The target is a DUF3846 domain-containing protein from Actinomycetes.

Target sequence: MGVQAVKIDTEGVATVVDLGENTLKGFYEHIGCQWVDVVRLDPAKGFDMWIDDEGAVLAEPVLNVVATGIARQHGFDWQPYFGTVVFAASNDEGDTIDLPEEDRERLLAISKRWQEAPAR

Starting nanobody, numbered sequentially along the chain: QVQLVESGGGLVQPGGRLRLSCAASGFTGILKMVQWYRQSPGTERELVAAIFVTAGIKDYGDSVKGRFTISRDNAKTTVYLEMNSLKPEDTATYYCSARIGSTEYWGRGTQVTVSS

The two are predicted to dock like this:
């Protein structure tokens, strides 16, 4: 009975994940960090990107190209994002809820296109 | 200097309700995340609820989901925990913690006792 979300790792691989009923614990578990934070990519739709709040200041930061590109598509174009991210949905009351199927499918397709892109 | 002050604890009968407050003061950074924890003697500290203050996104521990509600005031300097349908197992000292900037701060706690 957990909340469905989509994780995208630093290799650009998207995976549907179950955050469990304790979604904050799920975010920490899948992102793997000391402090998570949330970037509200589309507040009206409740489309959020969860990040390592200290990802850019780690000893060995690892750019997340796919997540950075998705954030830029939503107008967040002033900095890159590092580490594994998790995309999730929220309702008007601030609860984390299942990421809609269309958003899950879109994120998986973005990852697939990136993985299949020419190396050039 | 940063201070977190919890209030609103007390003695209440099973099935009752209480509202806890965590008021933050003395800071110049951004109040990022506020959490409520609870602890009974002889047990490990348990996360009860969390709120990302600017975004308004929140989460709850399994044992309180559906009964407790976390919220914040419009100024985003006070966070509330509304506790309904209280049970004897909710008896504990309740602590708030807050991340301000890159530092975590803790309050001294407020006692909640649920007993006949």
């Amino acid at each position: 009975m957990g909340v469905q979300a989509v994780k995208i790792d630093t290799e650009g691989v998207a995976t549907v994940v179950d955050l469990g009923e304790n979604t904050l614990k799920g975010f920490y578990e899948h992102i793997g960090c000391q402090w998570v934070d949330v970037v509200r990519l589309d507040p009206a739709k409740g489309f959020d990107m969860w990040i390592d709040d200290e990802g850019a200041v780690l000893a060995e930061p690892v750019l997340n190209v796919v997540a950075t590109g998705i954030a830029r598509q939503h107008g967040f174009d002033w900095q890159p994002y590092f580490g594994t991210v998790v995309f999730a949905a929220s309702n008007d009351e601030g609860d984390t809820i299942d990421l809609p199927e269309e958003d899950r499918e879109r994120l998986l397709a973005i990852s697939k296109r990136w993985q299949e892109a020419p190396a050039r | 200097q940063v201070q977190l002050v919890e209030s609103g604890g007390g003695l209440v009968q099973p099935g009752g309700r209480l509202r806890l407050s965590c008021a933050a003061s003395g800071f110049t950074g951004i109040l990022k995340m506020v959490q409520w924890y609870r602890q009974s003697p002889g047990t490990e500290r348990e996360l009860v609820a969390a709120i990302f203050v600017t975004a308004g996104i929140k989460d709850y521990g399994d044992s309180v989901k559906g009964r407790f509600t976390i919220s914040r005031d419009n100024a985003k300097t006070t966070v509330y925990l509304e506790m309904n349908s209280l049970k004897p197992e909710d008896t504990a000292t309740y602590y708030c913690s807050a991340r301000i900037g890159s530092t975590e701060y803790w309050g001294r706690g407020t006692q909640v006792t649920v007993s006949s």

All structures here are predicted, and every statement about binding rests on scoring their interfaces rather than on measurement.

## Mutant 1

Lys32Arg in CDR1, together with Gly56Ala in CDR2, is predicted to weaken binding greatly. Arg32 keeps the salt bridge to target Asp53 and adds another to Asp37, while Ala56, like the glycine, only grazes target Glu93 and Gly94. Nearby, binder Lys58 loses its hydrogen bond to the Glu93 backbone and its packing on Gly94, which may outweigh the added charge pairing.

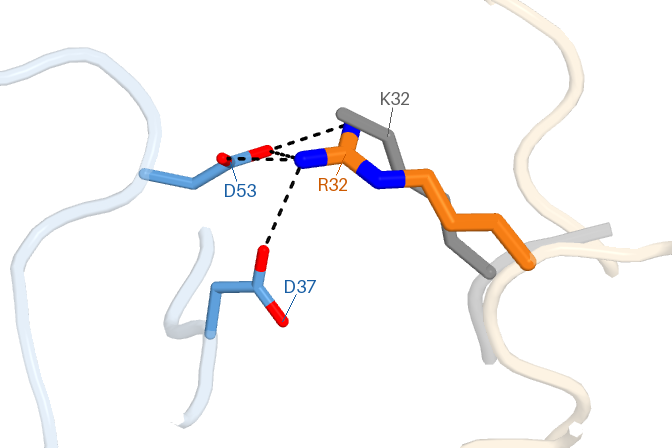
Lys32Arg beside target Asp37 and Asp53, with the old side chain in gray, the new one in orange and target residues in blue. Only one of the repeated predictions is pictured each time, with dashes for its possible hydrogen bonds; some don't hold up in repeat predictions, and the text doesn't count them.

## Mutant 2

The CDR2 double mutant Gly56Asp/Ile57Gln scores far below the parent sequence, still the starting design. It yields no reliable model of the complex. Binder Ile57 ordinarily rests against target Val38, Arg40 and Trp50, and a polar amide may suit this largely hydrophobic strand surface poorly, although the aspartate could also be responsible.

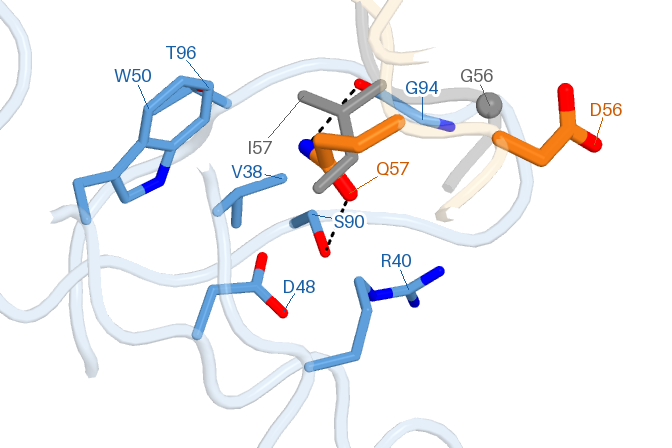
Ile57Gln and Gly56Asp, with target residues including Val38, Arg40, Trp50 and Gly94.

## Mutant 3

For Gly56Leu with Asp59Ala, both in CDR2, the predicted effect is negative. Binder Asp59 hydrogen-bonds to the side chain of target Thr23 and the helical backbone of Thr23 and Leu24; alanine retains only packing on Leu24. Leu56 finds no substantial contact, and binder Lys58 again loses its bond to target Glu93. That loss accompanies both alanine and leucine at position 56, suggesting that glycine helps the loop sit properly.

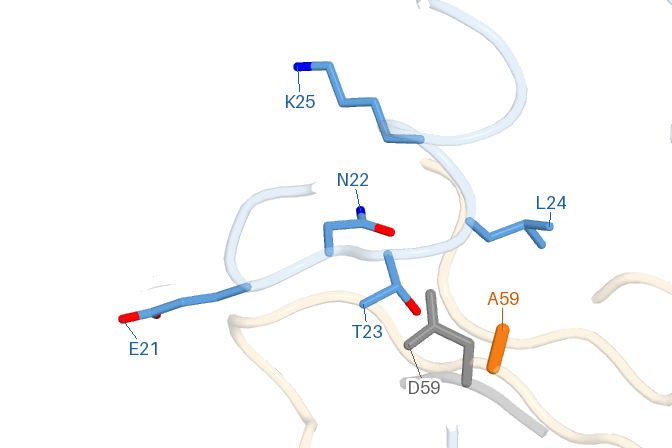
Asp59Ala near target Thr23 and Leu24.

## Mutant 4

Met33Leu in CDR1 combined with Asp59Met is predicted to strengthen binding, and this mutant becomes the parent sequence. Leu33 packs against target Trp35 just as methionine did. Met59 gives up the aspartate's hydrogen bonds but reaches across target Leu24, Phe27 and Trp50. A long, flexible, nonpolar side chain suits such a patch, though the gain cannot be assigned to either mutation alone.

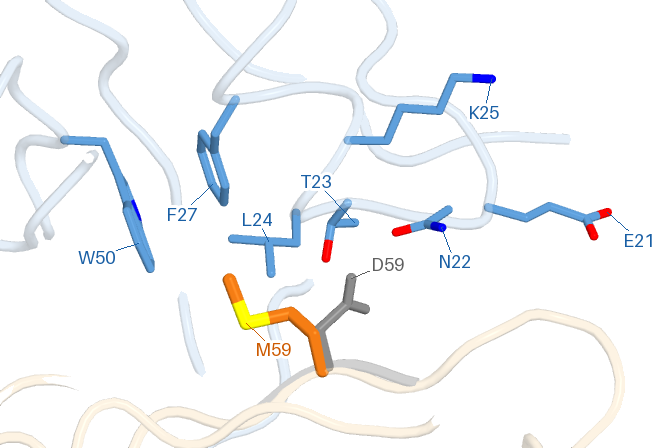
Asp59Met with target Thr23, Leu24, Phe27 and Trp50.

## Mutant 5

Carrying Leu33Val and the CDR2 mutation Phe52Tyr, this mutant is markedly inferior by the score. Val33 still touches target Trp35. Binder Phe52 lies against target Leu24, Val36, Asp37, Val38 and Trp50, whereas tyrosine hydrogen-bonds to the Val36 backbone and loses Leu24 and Asp37. Accommodating the hydroxyl may pull the ring from its preferred seat.

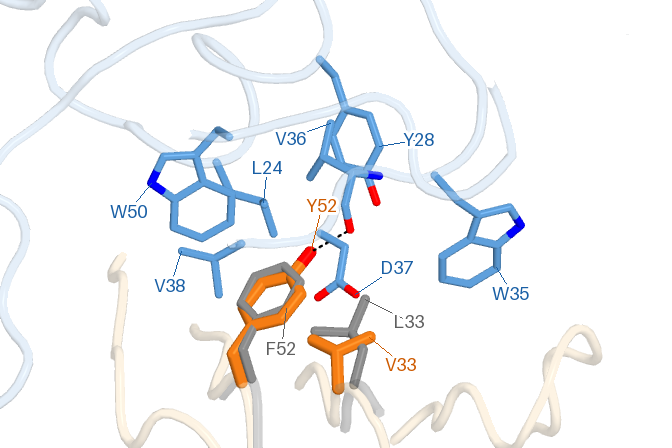
Phe52Tyr and Leu33Val, with target Leu24, Trp35 through Val38, and Trp50.

## Mutant 6

Thr54Lys in CDR2 and Ser102Phe in CDR3 together score above the parent sequence, and both are carried forward. Neither threonine nor lysine at binder position 54 makes a persistent contact in these models. Phe102 packs against target Glu54, which the small serine hardly reaches. The broad ring may help by covering more of this acidic loop.

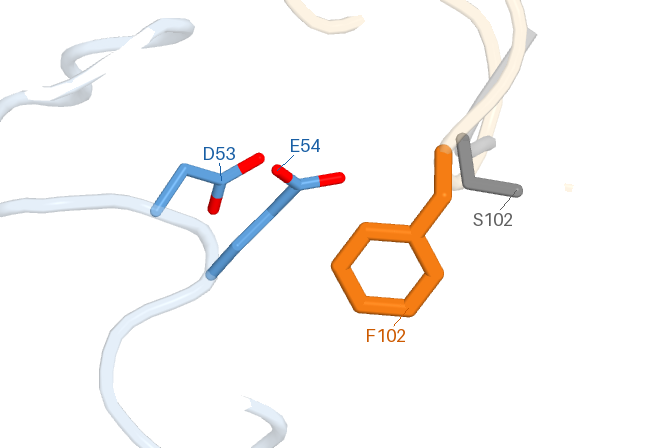
Ser102Phe beside target Asp53 and Glu54.

## Mutant 7

The CDR3 pair Arg99Lys and Phe102Ile is predicted to weaken binding substantially. Lys99 preserves the arginine's packing on target Trp35 and its salt bridges to Asp53 and Glu54, but Ile102 has no lasting contact with the target. Binder Ile57 also parts from target Ser90. The lost ring may matter, as may arginine's flat guanidinium group, which offers more hydrogen-bond donors than lysine's amine.

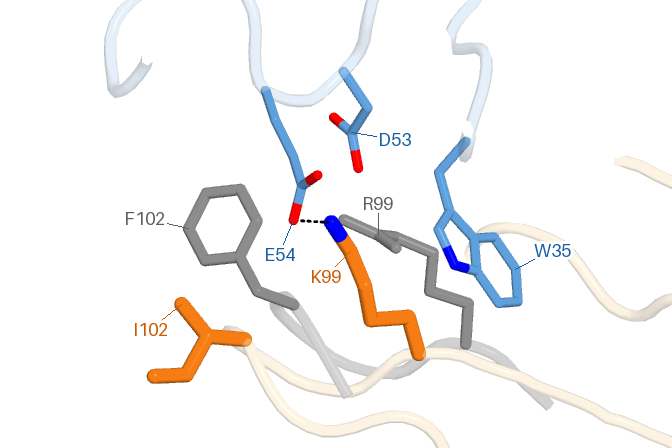
Arg99Lys and Phe102Ile with target Trp35, Asp53 and Glu54.

## Mutant 8

With Arg99Asn and Glu104Pro, both in CDR3, the predicted effect is strongly negative. The new residues remain against target Trp35, but neutral asparagine cannot form the salt bridges to Asp53 and Glu54. Losing that charge pairing is a plausible cause, and proline may also constrain the binder loop unfavorably.

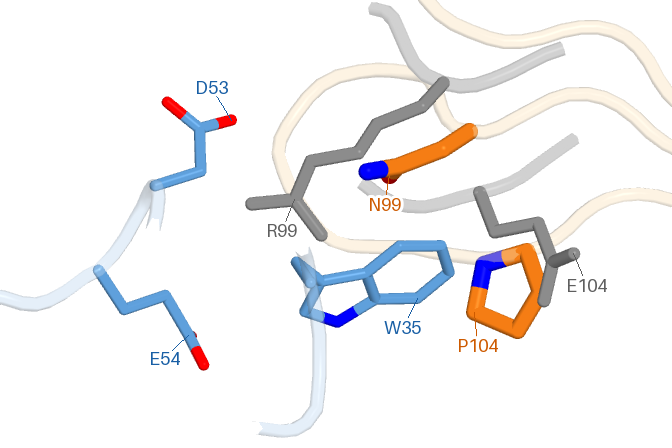
Arg99Asn and Glu104Pro with target Trp35, Asp53 and Glu54.

## Mutant 9

Lys58Arg in CDR2 plus Phe102Tyr scores about level with the parent sequence, which is retained. Arg58 keeps the hydrogen bonds to the backbone of target Glu93 and Gly94 and adds salt bridges to Glu93 and Asp95. Tyr102 packs on target Asp53 as well as Glu54, while binder Ile57 loses target Ser90. The additions bring no net benefit, perhaps because exposed charges are already well solvated.

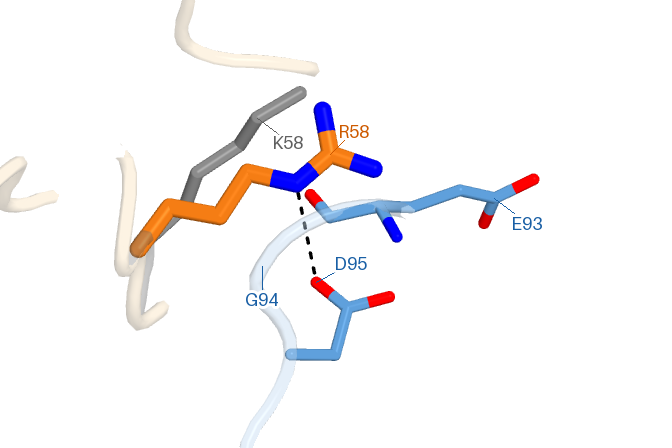
Lys58Arg beside target Glu93, Gly94 and Asp95.

## Mutant 10

Pairing Lys58Arg with Met59Leu gives a mutant far inferior by the score. Arg58 again bonds to the target backbone, this time without salt bridges. Leu59 contacts target Thr23 and Leu24 but falls short of Phe27 and Trp50. Since Arg58 is tolerated in mutant 9, the shorter, branched leucine is the likelier cause.

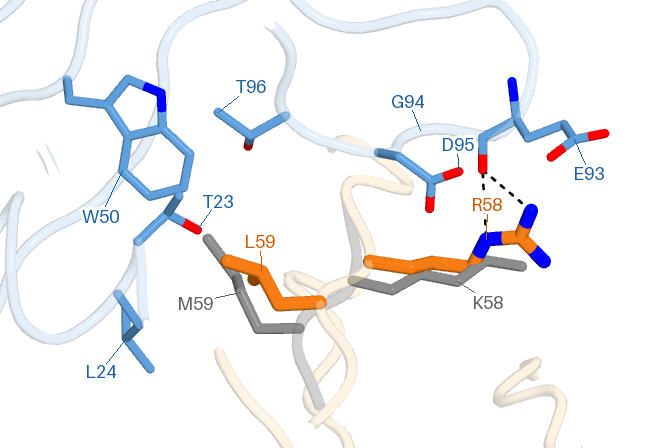
Lys58Arg and Met59Leu, with target residues including Thr23, Leu24, Trp50 and Glu93.

## Mutant 11

A large weakening of binding is predicted for Phe52Leu with Met59Gln. The complex cannot be modelled with confidence, so the new contacts are unknown. In the parent sequence, both binder positions press on target Leu24 and Trp50. Shrinking one side chain while making the other polar probably undermines this shared hydrophobic contact.

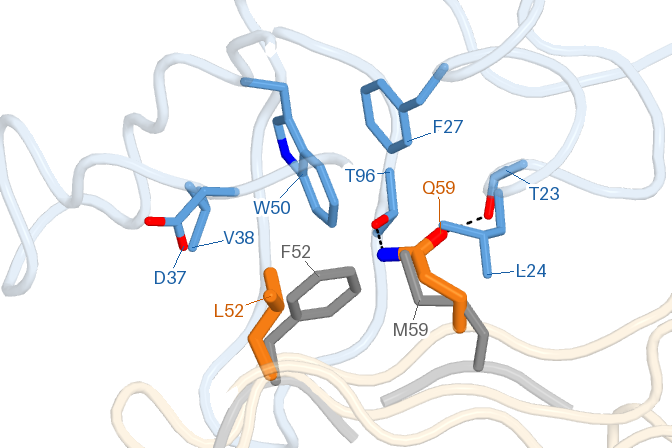
Met59Gln and Phe52Leu, with target residues including Leu24, Phe27, Val38 and Trp50.

## Mutant 12

Lys32Phe with Phe102Gly falls far below the parent sequence in score. Phe32 loses the lysine's packing and salt bridge with target Asp53, and Gly102 has no side chain to lay against Glu54. Neither keeps a stable contact, and binder Phe52 also loses target Asp37. The acidic loop is thus deprived of both a countercharge and an aromatic cover.

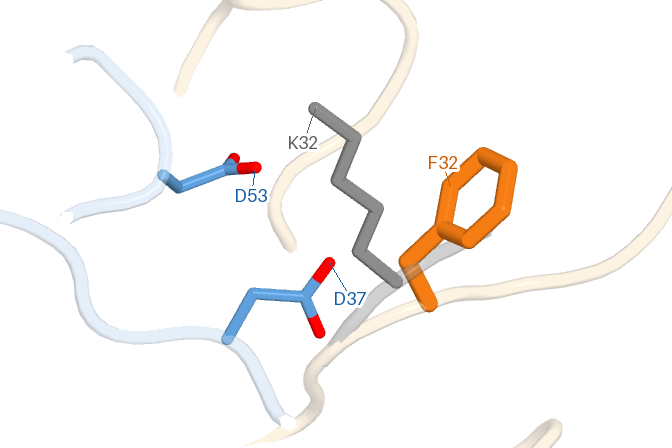
Lys32Phe near target Asp37 and Asp53.

## Mutant 13

The predicted effect of Phe52Glu and Ile57Ser is sharply negative. The binder shifts on the target, with Glu52 retaining only Trp50 from the ring's packing partners and sitting close to the like-charged Asp37. Ser57 moves toward the target helix and hydrogen-bonds to Thr23, the Leu24 backbone and Thr96, while binder Lys58 loses its bonds to target Glu93 and Gly94. The new polar contacts, including salt bridges from binder Lys32 and Lys54 to target Asp37, apparently cannot replace the original hydrophobic fit.

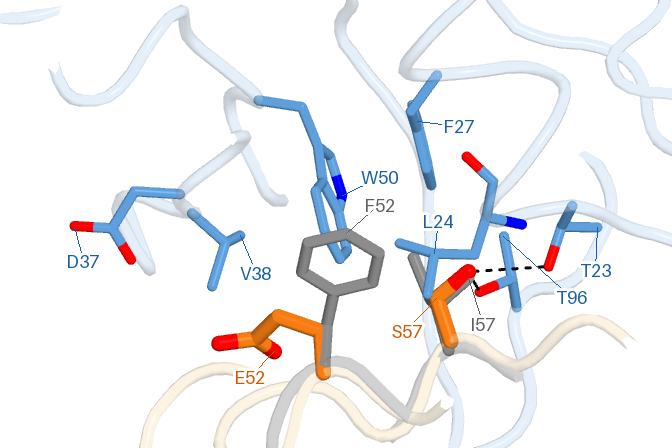
Ile57Ser and Phe52Glu, with the old binder laid onto the new pose and target residues including Thr23, Leu24, Asp37 and Trp50.

## Mutant 14

Arg99Pro and Phe102Tyr are together predicted to weaken binding considerably. Pro99 touches target Trp35 but forms no salt bridges to Asp53 or Glu54, while Tyr102 maintains the packing on Glu54. Tyrosine is tolerated in mutant 9, so suspicion falls on replacing the arginine, through lost charge, altered backbone geometry or both.

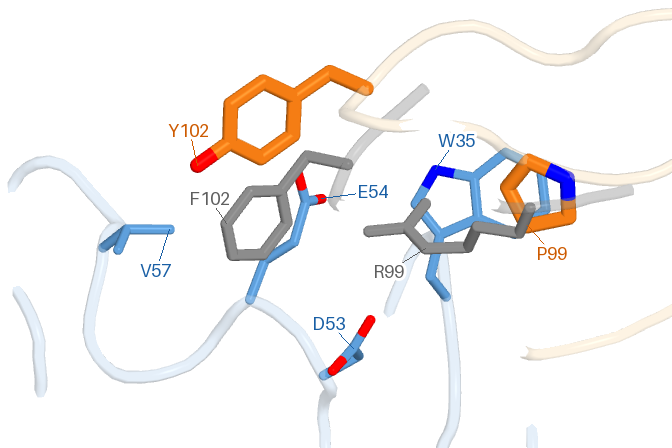
Phe102Tyr and Arg99Pro, with target residues including Trp35, Asp53 and Glu54.

## Mutant 15

By the score, Ile57Thr with Phe102Met is much inferior to the parent sequence. The smaller, more polar Thr57 holds on to target Trp50 but loses Val38 and Ser90. Met102 still packs against target Glu54. Reduced coverage of the target strands is the more visible change, although methionine may also be a poor substitute for the ring.

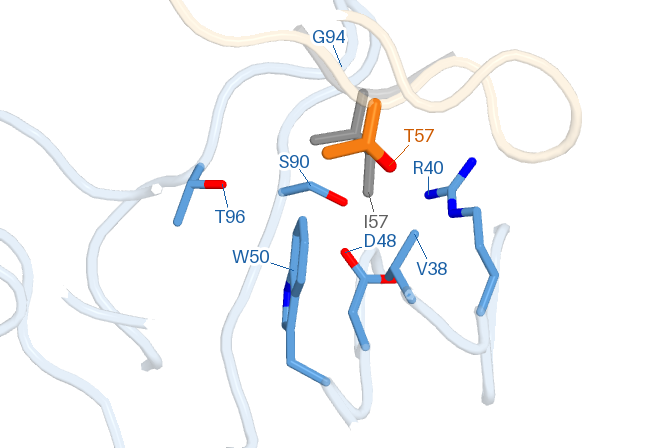
Ile57Thr, with target residues including Val38, Trp50 and Ser90.

## Mutant 16

Phe52Ile combined with Met59Val scores far below the parent sequence. Ile52 reaches only target Val38 and Trp50, and Val59 keeps Leu24 and Trp50 but loses Phe27. Binder Gln35, Leu47 and Ala50 now touch target Leu24, while binder Phe102 leaves target Glu54. Both replacements are nonpolar, which suggests that size and shape matter here as well as hydrophobicity.

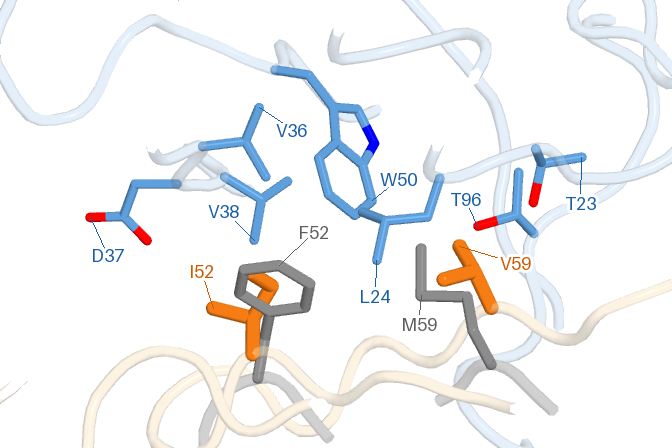
Phe52Ile and Met59Val, with target residues including Leu24, Val38 and Trp50.

## Mutant 17

Met59Asp with Glu104Val leaves predicted binding essentially unchanged, and neither mutation is kept. Asp59 recovers its hydrogen bonds to target Thr23 and the Thr23 and Leu24 backbone, at the expense of packing on Phe27 and Trp50. Val104 lies against target Trp35, as glutamate did. Hydrogen bonding to the helix may be a workable alternative to methionine's packing, or valine may offset a loss at position 59.

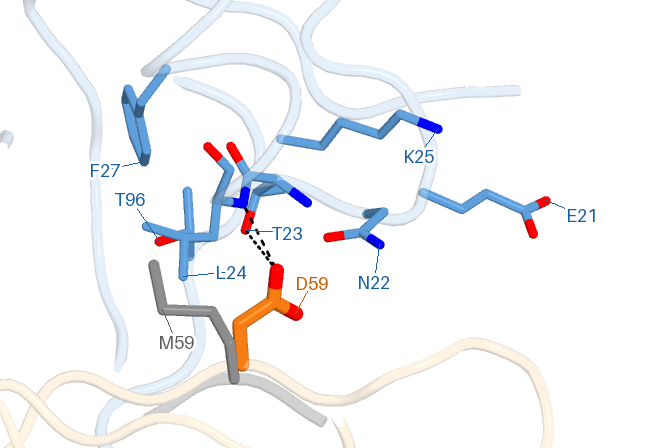
Met59Asp with target Thr23, Leu24 and Phe27.

## Mutant 18

Ala50Val and Ala55Gly, both in CDR2, have a positive predicted effect and enter the parent sequence. Binder Val50 packs against target Leu24, which alanine scarcely reaches. Gly55 largely gives up contact with target Arg40, but neighboring binder Lys54 now lies on target Val38 and Arg40. Binder Met59 gains target Thr23, binder Phe52 loses Val38, and binder Asp62 no longer sits near the like-charged target Glu21. Fuller packing around Leu24 and a more pliable loop may both contribute.

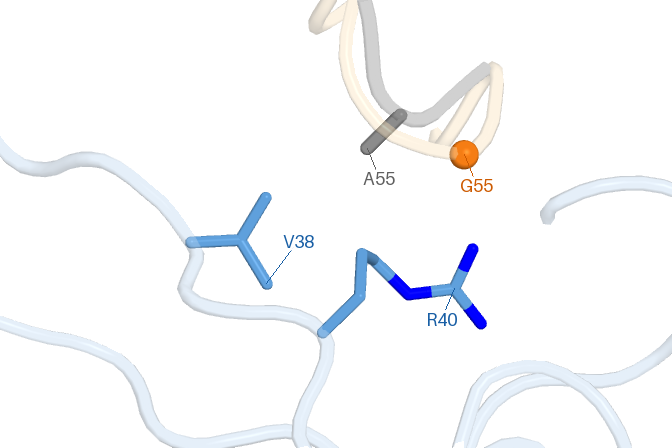
Ala55Gly near target Val38 and Arg40.

## Mutant 19

Leu33Asn with Phe52Gly is predicted to weaken binding severely relative to the new parent sequence. No dependable binding pose emerges. The mutations put a polar group in place of the leucine that meets target Trp35 and remove the ring that spans Leu24, Val36, Asp37 and Trp50, probably leaving too little nonpolar surface to seat the binder.

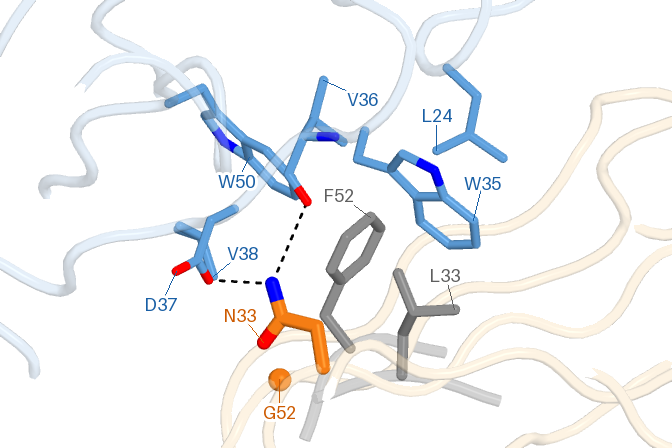
Leu33Asn and Phe52Gly, with target residues including Leu24, Trp35, Val36 and Trp50.

## Final design and target preferences

Mutant 18 is the best design overall, scoring far above the starting nanobody with a confidently predicted interface. It carries Met33Leu, Ala50Val, Thr54Lys, Ala55Gly, Asp59Met and Ser102Phe.

Final sequence: QVQLVESGGGLVQPGGRLRLSCAASGFTGILKLVQWYRQSPGTERELVAVIFVKGGIKMYGDSVKGRFTISRDNAKTTVYLEMNSLKPEDTATYYCSARIGFTEYWGRGTQVTVSS

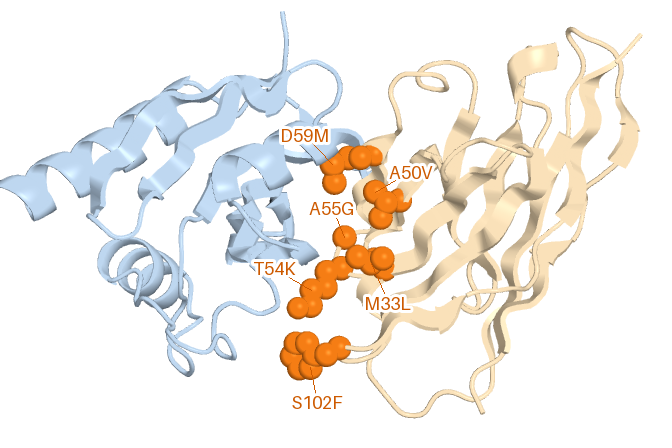
The whole final complex, with the target in pale blue, the binder in pale orange and side chains that differ from the start as orange spheres.

The predictions favor close nonpolar packing on the target surface formed by Leu24, Phe27, Val38 and Trp50. The binder supplies this through phenylalanine at 52, isoleucine at 57, methionine at 59 and valine at 50. Every mutant that replaces Phe52 or Ile57 scores far lower, though each also carries a second mutation. At 59, aspartate bonded to the target helix appears to be an alternative, whereas mutants with alanine, valine, leucine or glutamine fare poorly.

Around the target's acidic residues, the models favor lysine at binder position 32 for Asp53, arginine at 99 for Asp53 and Glu54, and an aromatic ring at 102 over the same loop. In the final model, binder Lys54 also pairs with target Asp37, and binder Leu33, Arg99 and Glu104 pack against target Trp35. Lysine or arginine at binder position 58 can hold the backbone of target Glu93 and Gly94, with glycine preferred at 56.

The changes to avoid, by these predictions, are smaller or more polar residues at binder positions 52 and 57, side chains at 56, and loss of positive charge facing target Asp53 and Glu54. Extra salt bridges and hydrogen bonds do not reliably improve the score, especially when existing packing is given up to make them.